The target is the chemotaxis protein CheX from Timonella senegalensis.

Target sequence: MNTLNIEVSKDQILGIVQEVFAAMLDMGETLIFEATKPTDPVDSLHAWVDMKLSLAEGPLTARAILCTSEETAQTITRTLLMTGEDEDVSFADLADAFGEIANMVGGNVKSLVQAPSELSMPVVSKEKDMSHEWLFLQDLHLVWRSQPLSVSLWVQPTTN

Starting minibinder: MRREALHEAAALYMTYMADPAAGRARFDRVVEQRSSDDPERRELAELIYARLRYVFEVPEAERR

In silico complex, binder last:
């Protein structure tokens, strides 16, 4: 099976997401919870960052992917940009806002790994294009304001 | 201006998480700019402040 891993627990990821959302979206309230009955978002949108890690076992790239519905990402965007709830959201605004959430979550995950590391710029896409070289580590299913949201963690050997 | 404020708030938040003193100092400068004579600097500062006040003005015990 795979031997690649980083030591980041589901509880650590949950706390990171709770803290970022409370700080940036929810006015200090905790509105992120673990889903008791996980569901897949409709019309999914993905935001991810890559972490290049210099581990004793060799270089490794980790990817943290946030996934939610496009409608929920629009709500995140309106909240972060402080626009009206009925205001249209361009894809550029959506990519900026949802991407910054991925950046903040990924940056905090990177801090937990305790290895020399570099964080990529965020990518936002309707397709999660994962080559076979990406190995799944874990998936955390959450609920934000009654809407499904997930965070997944993946690894591959770093290539030149 | 709103996208610029978002990007600066996110960068400041990540600075704070890596180096709390540096993040606090940057936030204090944002608070000062809310009184700037330059209306664009005031507007930007208000937008950044609105996003980050719950990071810096919430008691530390509640965050951890």
């Amino acid at each position: 099976m795979n031997t690649l891993n980083i030591e980041v627990s589901k509880d650590q990821i949950l706390g990171i997401v709770q803290e970022v959302f409370a700080a940036m979206l929810d006015m200090g309230e905790t509105l992120i919870f673990e889903a008791t009955k996980p569901t897949d978002p409709v019309d999914s949108l993905h935001a991810w960052v890559d972490m290049k890690l210099s581990l004793a076992e060799g270089p490794l790239t980790a990817r943290a992917i946030l996934c939610t519905s496009e409608e929920t990402a629009q709500t995140i965007t309106r909240t972060l940009l402080m626009t009206g709830e009925d205001e249209d959201v361009s894809f550029a605004d959506l990519a900026d806002a949802f991407g910054e959430i991925a950046n903040m979550v990924g940056g905090n995950v990177k801090s937990l790994v305790q290895a020399p590391s570099e964080l990529s710029m965020p990518v936002v896409s309707k397709e999660k294009d994962m080559s076979h070289e990406w190995l799944f580590l874990q998936d955390l299913h959450l609920v934000w304001r009654s809407q499904p949201l997930s965070v997944s963690l993946w690894v591959q050997p770093t290539t030149n | 201006m709103r996208r610029e404020a978002l990007h600066e708030a996110a960068a400041l938040y990540m600075t704070y998480m890596a180096d709390p003193a540096a993040g606090r100092a940057r936030f204090d400068r944002v608070v000062e700019q809310r009184s700037s004579d330059d209306p664009e600097r005031r507007e930007l500062a208000e937008l950044i402040y609105a996003r980050l006040r719950y990071v810096f003005e919430v008691p530390e015990a509640e965050r951890r």

All structures and binding effects here are predictions, not measurements, and may be mistaken.

## Step 1: L47

What does L47→F do in the binder's third helix? Predicted affinity stays about the same. Leucine only grazes the target's M82, while phenylalanine rests against it, but binder A50 loses its own contact with that methionine. One contact seems to replace another, and the starting sequence remains the working design.

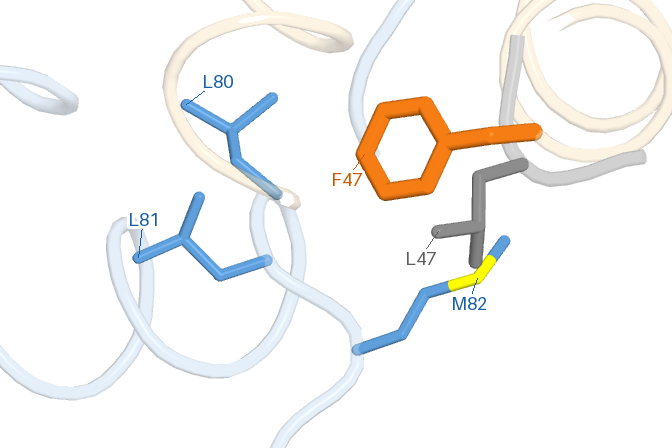
L47→F near target L80, L81 and M82, with the old side chain gray, the new one orange and target residues blue. Throughout, dashed lines are the polar contacts of just the one model drawn; the text follows the consensus of the predictions, so the two can differ.

## Step 2: A10 and L47

How does A10→M + L47→T fare? The modelled interface deteriorates, and the pair is dropped. Binder A10, in the first helix, fits against target E100 and M104, where methionine may be too large; threonine at 47 offers M82 less nonpolar surface. The variant cannot be placed reliably on the target, so both explanations are tentative.

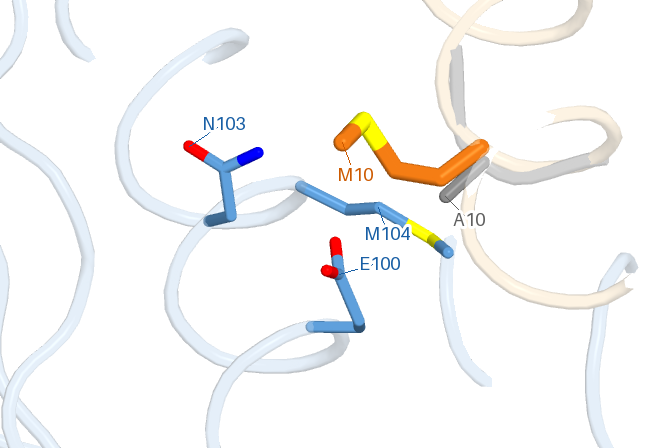
A10→M near target E100, N103 and M104.

## Step 3: D37

Does D37→P, in a binder loop, matter? The modelled interface is essentially unchanged. Proline restricts the backbone, but neither residue touches the target consistently. D37 stays.

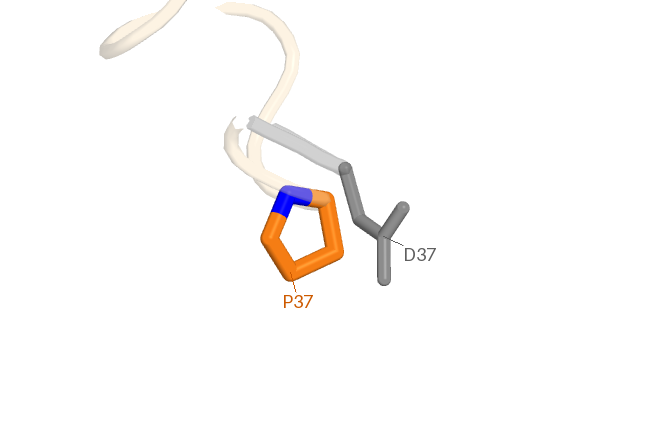
D37→P, with no target residue close enough to draw.

## Step 4: R3

What follows from R3→N in the first helix? Predicted affinity increases, and N3 enters the working design. Arginine forms salt bridges with target D93 and D96 and leans on L81; asparagine hydrogen-bonds to the same two aspartates. A short amide may serve them with less loss of flexibility than a long, charged chain. Binder R63 also picks up a contact with target G28.

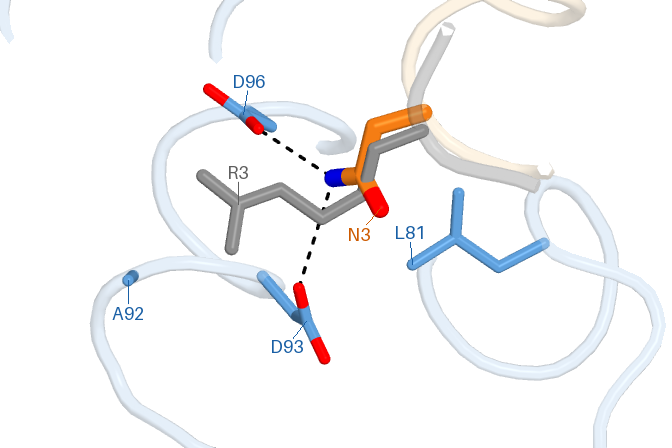
R3→N near target L81, A92, D93 and D96.

## Step 5: V55

What about V55→F in the third helix? The modelled interface improves, so F55 is carried forward. Both residues touch target A23, whose small side chain plausibly leaves room for a ring. Elsewhere, binder M14 trades target N103 for G107 and N108, Y13 leaves M104, and R63 leaves G28. The benefit may partly reflect a shift in how the binder sits.

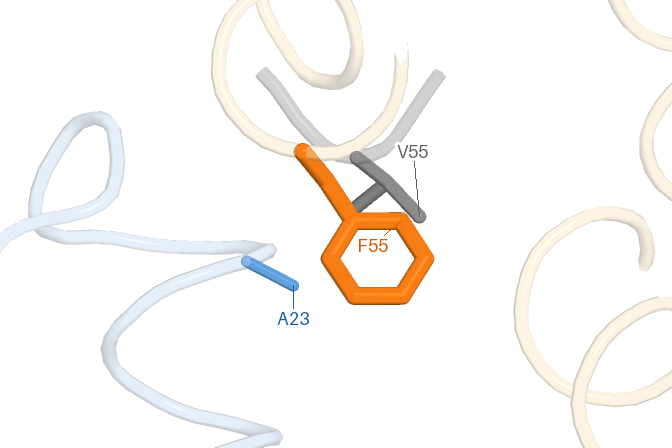
V55→F beside target A23.

## Step 6: R2

How does the binder respond to R2→E near its N-terminus? Predicted affinity decreases. Arginine touches target L81 and T83, hydrogen-bonds to the M82 backbone and forms a salt bridge with E87. Glutamate retains only L81, probably because it cannot donate that hydrogen bond and repels E87. The working design keeps R2.

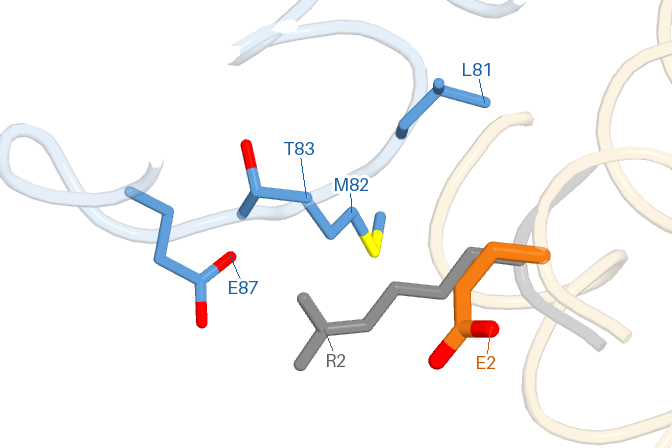
R2→E near target L81, M82, T83 and E87.

## Step 7: M14

What is the effect of M14→L in the first helix? The modelled interface deteriorates, and M14 is retained. Methionine lies across target M104, G107 and N108, whereas leucine misses N108. Both are hydrophobic, so the reach of the unbranched chain is the likely difference.

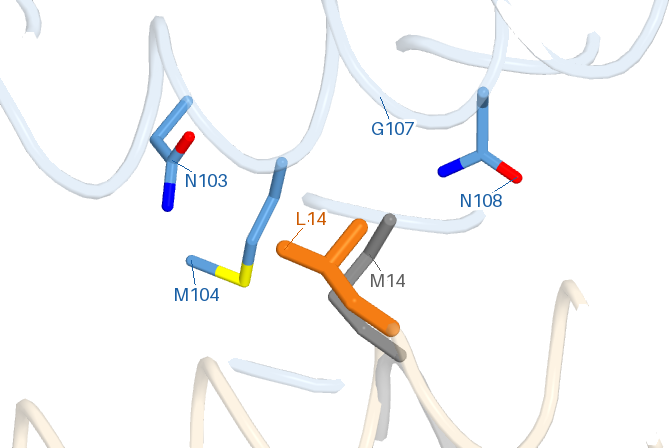
M14→L near target N103, M104, G107 and N108.

## Step 8: N3 and L12

Where does N3→R + L12→I lead? Predicted affinity decreases, so neither mutation is kept. Arginine replaces the hydrogen bonds to target D93 and D96 with salt bridges, while position 12, also in the first helix, stays off the interface. Binder Y13 moves from target A23 toward M104 and N108, and M14 loses N108. Step 4 makes arginine the likelier cause.

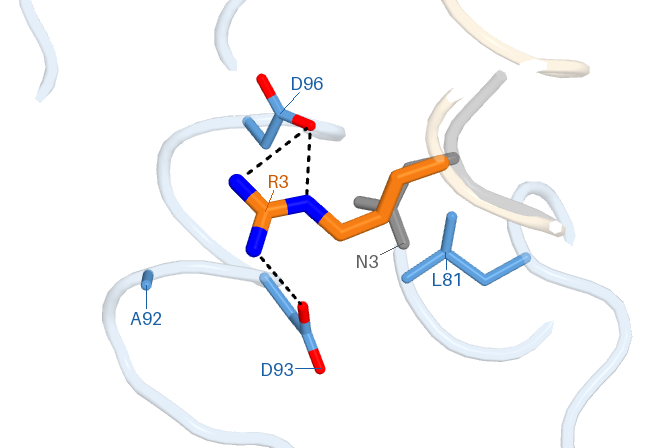
N3→R, one of the two mutations, near target L81, A92, D93 and D96.

## Step 9: R34

Does R34→L in the second helix make a difference? Predicted affinity hardly moves. A charged side chain becomes hydrophobic, but neither engages the target persistently. The working design is unaltered.

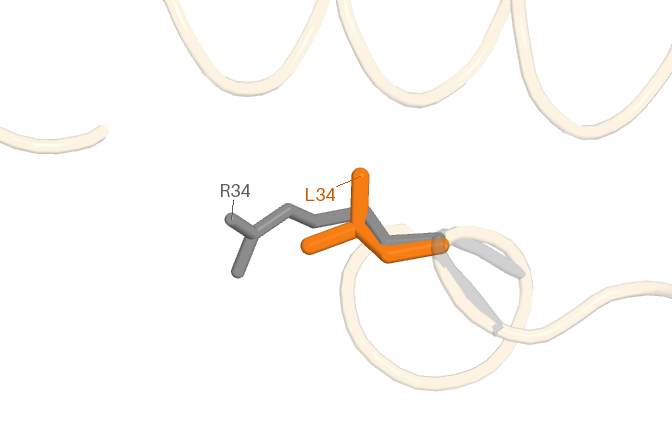
R34→L, with no target residue within drawing range.

## Step 10: N3

And N3→R by itself? The modelled interface deteriorates, showing that this mutation needs no help from L12→I to do harm. Arginine again touches target L81 and pairs with D93 and D96, yet asparagine's hydrogen bonds are favored. Opposite charges do not guarantee a benefit, perhaps because shedding their water is costly. N3 stays.

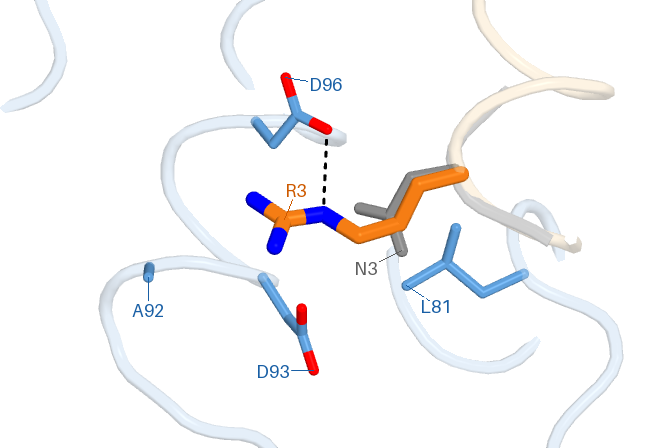
N3→R alone, near target L81, A92, D93 and D96.

## Step 11: M14

What happens with M14→V? Predicted affinity decreases sharply, and the mutation is discarded. Valine reaches only target M104, losing G107 and N108, and binder H7 loses a hydrogen bond to D96. Methionine, leucine and valine fare progressively worse as their reach shrinks, suggesting that length matters here. Valine's poor fit to helical backbones may add to the cost.

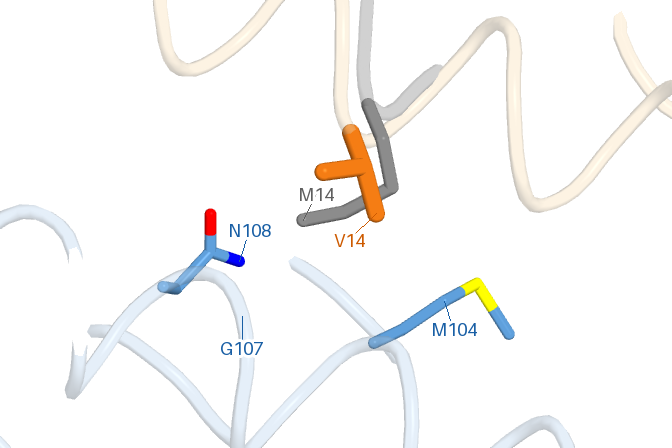
M14→V near target M104, G107 and N108.

## Step 12: R2 and Y13

How does R2→M + Y13→K turn out in the first helix? The modelled interface deteriorates severely, and no trustworthy bound arrangement emerges. Methionine cannot reproduce R2's polar bonds to target M82 and E87, and lysine puts a charge where Y13's ring covers target V20 and A23. Either could be responsible, and neither is adopted.

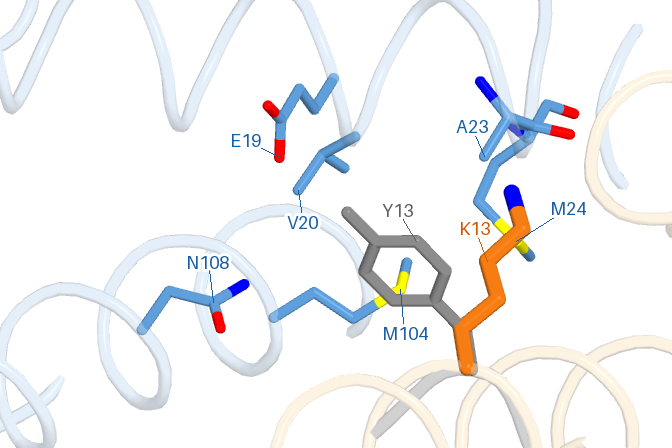
Y13→K, with the variant laid onto the earlier design's pose, near target E19, V20, A23, M24, M104 and N108.

## Step 13: Y54

What comes of Y54→N in the third helix? Predicted affinity decreases. Tyrosine lies against M27 in a target loop; asparagine still touches it and adds a hydrogen bond to its backbone. That bond apparently cannot make up for the broad ring against a nonpolar side chain. Y54 remains.

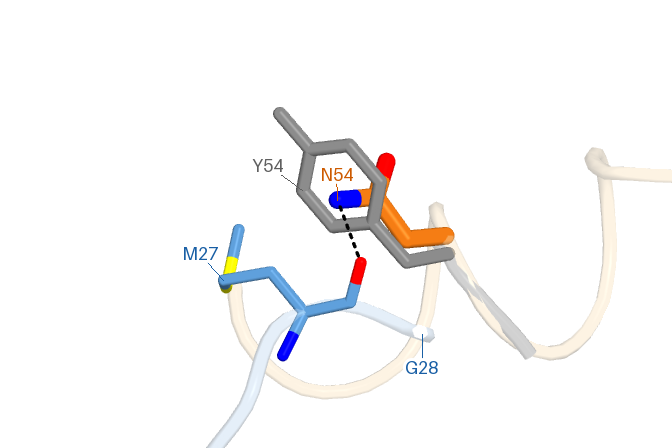
Y54→N near target M27 and G28.

## Step 14: L6 and F55

What does L6→I + F55→L bring? The modelled interface deteriorates, and both mutations are set aside. Binder L6, in the first helix, sits among target L80, L81, A97 and E100, and isoleucine loses A97. Leucine at 55 only brushes target A23, while binder M14 slips off G107 and N108. Both sites seem less well filled, though their effects cannot be separated.

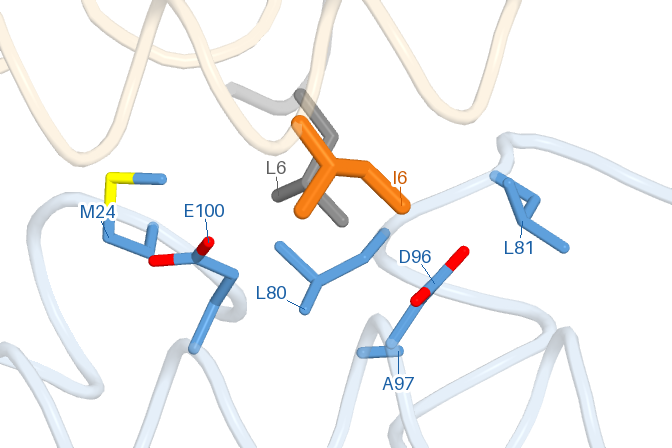
L6→I near target M24, L80, L81, D96, A97 and E100.

## Step 15: A18 and F27

What is the result of A18→G + F27→W, in the binder's first and second helices? Predicted affinity increases, and both join the working design. Neither position has a lasting target contact before or after, so contacts do not explain the gain. An adjustment within the binder's fold is possible, but neither mutation can be credited alone.

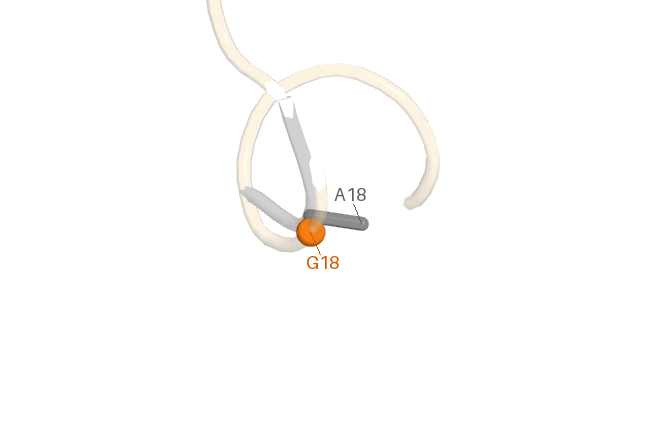
A18→G, with no target residue near enough to show.

## Step 16: A10 and R51

How does the design take A10→F + R51→E? The modelled interface deteriorates greatly, so the pair is rejected. Phenylalanine adds target N103 to A10's contacts, but binder H7 loses its hydrogen bond to E100 and Y13 leaves V20 and A23, as though the ring displaces the first helix. In the third helix, R51 hydrogen-bonds to the backbones of target M24 and T79 and touches L80 and M82; glutamate keeps only M82. Crowding and a poorly placed negative charge may both contribute.

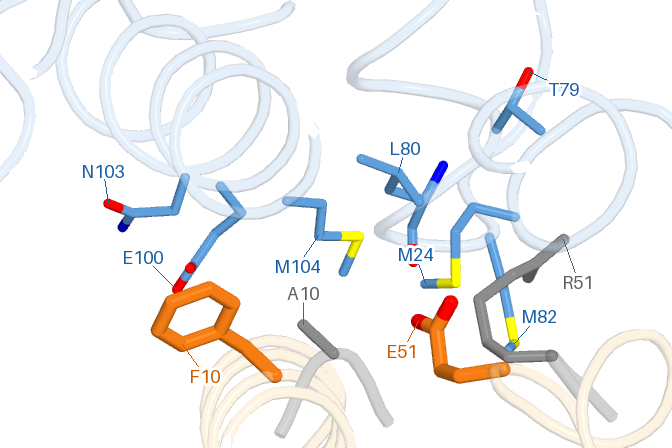
A10→F + R51→E near target M24, T79, L80, M82, E100, N103 and M104.

## Step 17: M17

Does M17→Q in the first helix change anything? Predicted affinity holds roughly level. Both side chains merely skim target E19 and N108, so polarity seems to matter little at this edge. M17 is left in place.

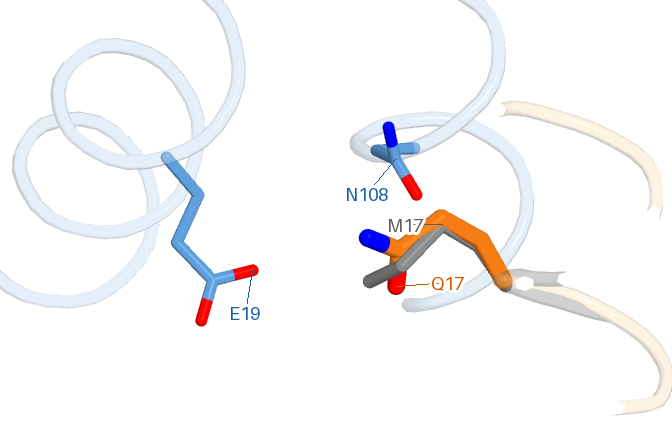
M17→Q near target E19 and N108.

## Step 18: L6 and R51

What happens with L6→F + R51→I? The modelled interface improves, and the working design takes both. Phenylalanine keeps leucine's contacts with target L80, L81, A97 and E100 and adds D96. Isoleucine gives up arginine's backbone hydrogen bonds and L80 contact, and nestles against target M24 and M82. Binder A9 now meets target M24, and L52 meets A23. Closer nonpolar packing probably outweighs the lost bonds, though each mutation's share is unknown.

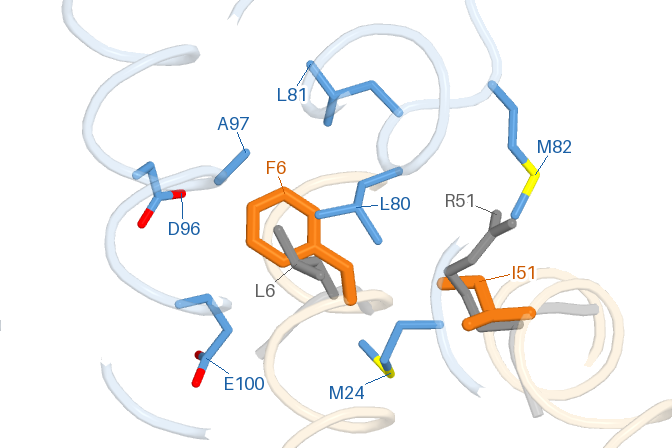
L6→F + R51→I near target M24, L80, L81, M82, D96, A97 and E100.

## What CheX wants from a binder

The best design carries R3→N + L6→F + A18→G + F27→W + R51→I + V55→F. Its predicted affinity is far above that of the start, and its interface is modelled with confidence.

Final sequence: MRNEAFHEAAALYMTYMGDPAAGRARWDRVVEQRSSDDPERRELAELIYAILRYFFEVPEAERR

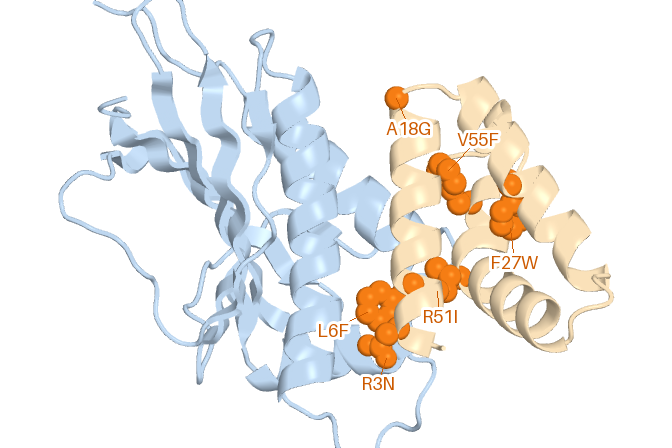
The final complex, with the target pale blue, the binder pale orange and side chains that differ from the start as orange spheres.

The predictions favor a largely nonpolar face formed by the binder's first and third helices. The first supplies an aromatic F6 against target L80, L81 and A97, a small A10 beside E100 and M104, Y13 over V20 and A23, and a long M14 reaching G107 and N108. The third places hydrophobic I51 against target M24 and M82, with the rings of Y54 on M27 and F55 on A23. The support for F6, A10, Y13 and I51 comes only from paired mutations.

Beside this face, the predictions favor hydrogen-bond donors: binder R2 for the backbone of target L81 and M82, N3 for D93 and D96, and H7 for D96 and E100. They disfavor glutamate at 2, arginine at 3, shorter branched chains at 14 and asparagine at 54. Bulk at 10, lysine at 13 and glutamate at 51 are also suspect, though none is tested alone.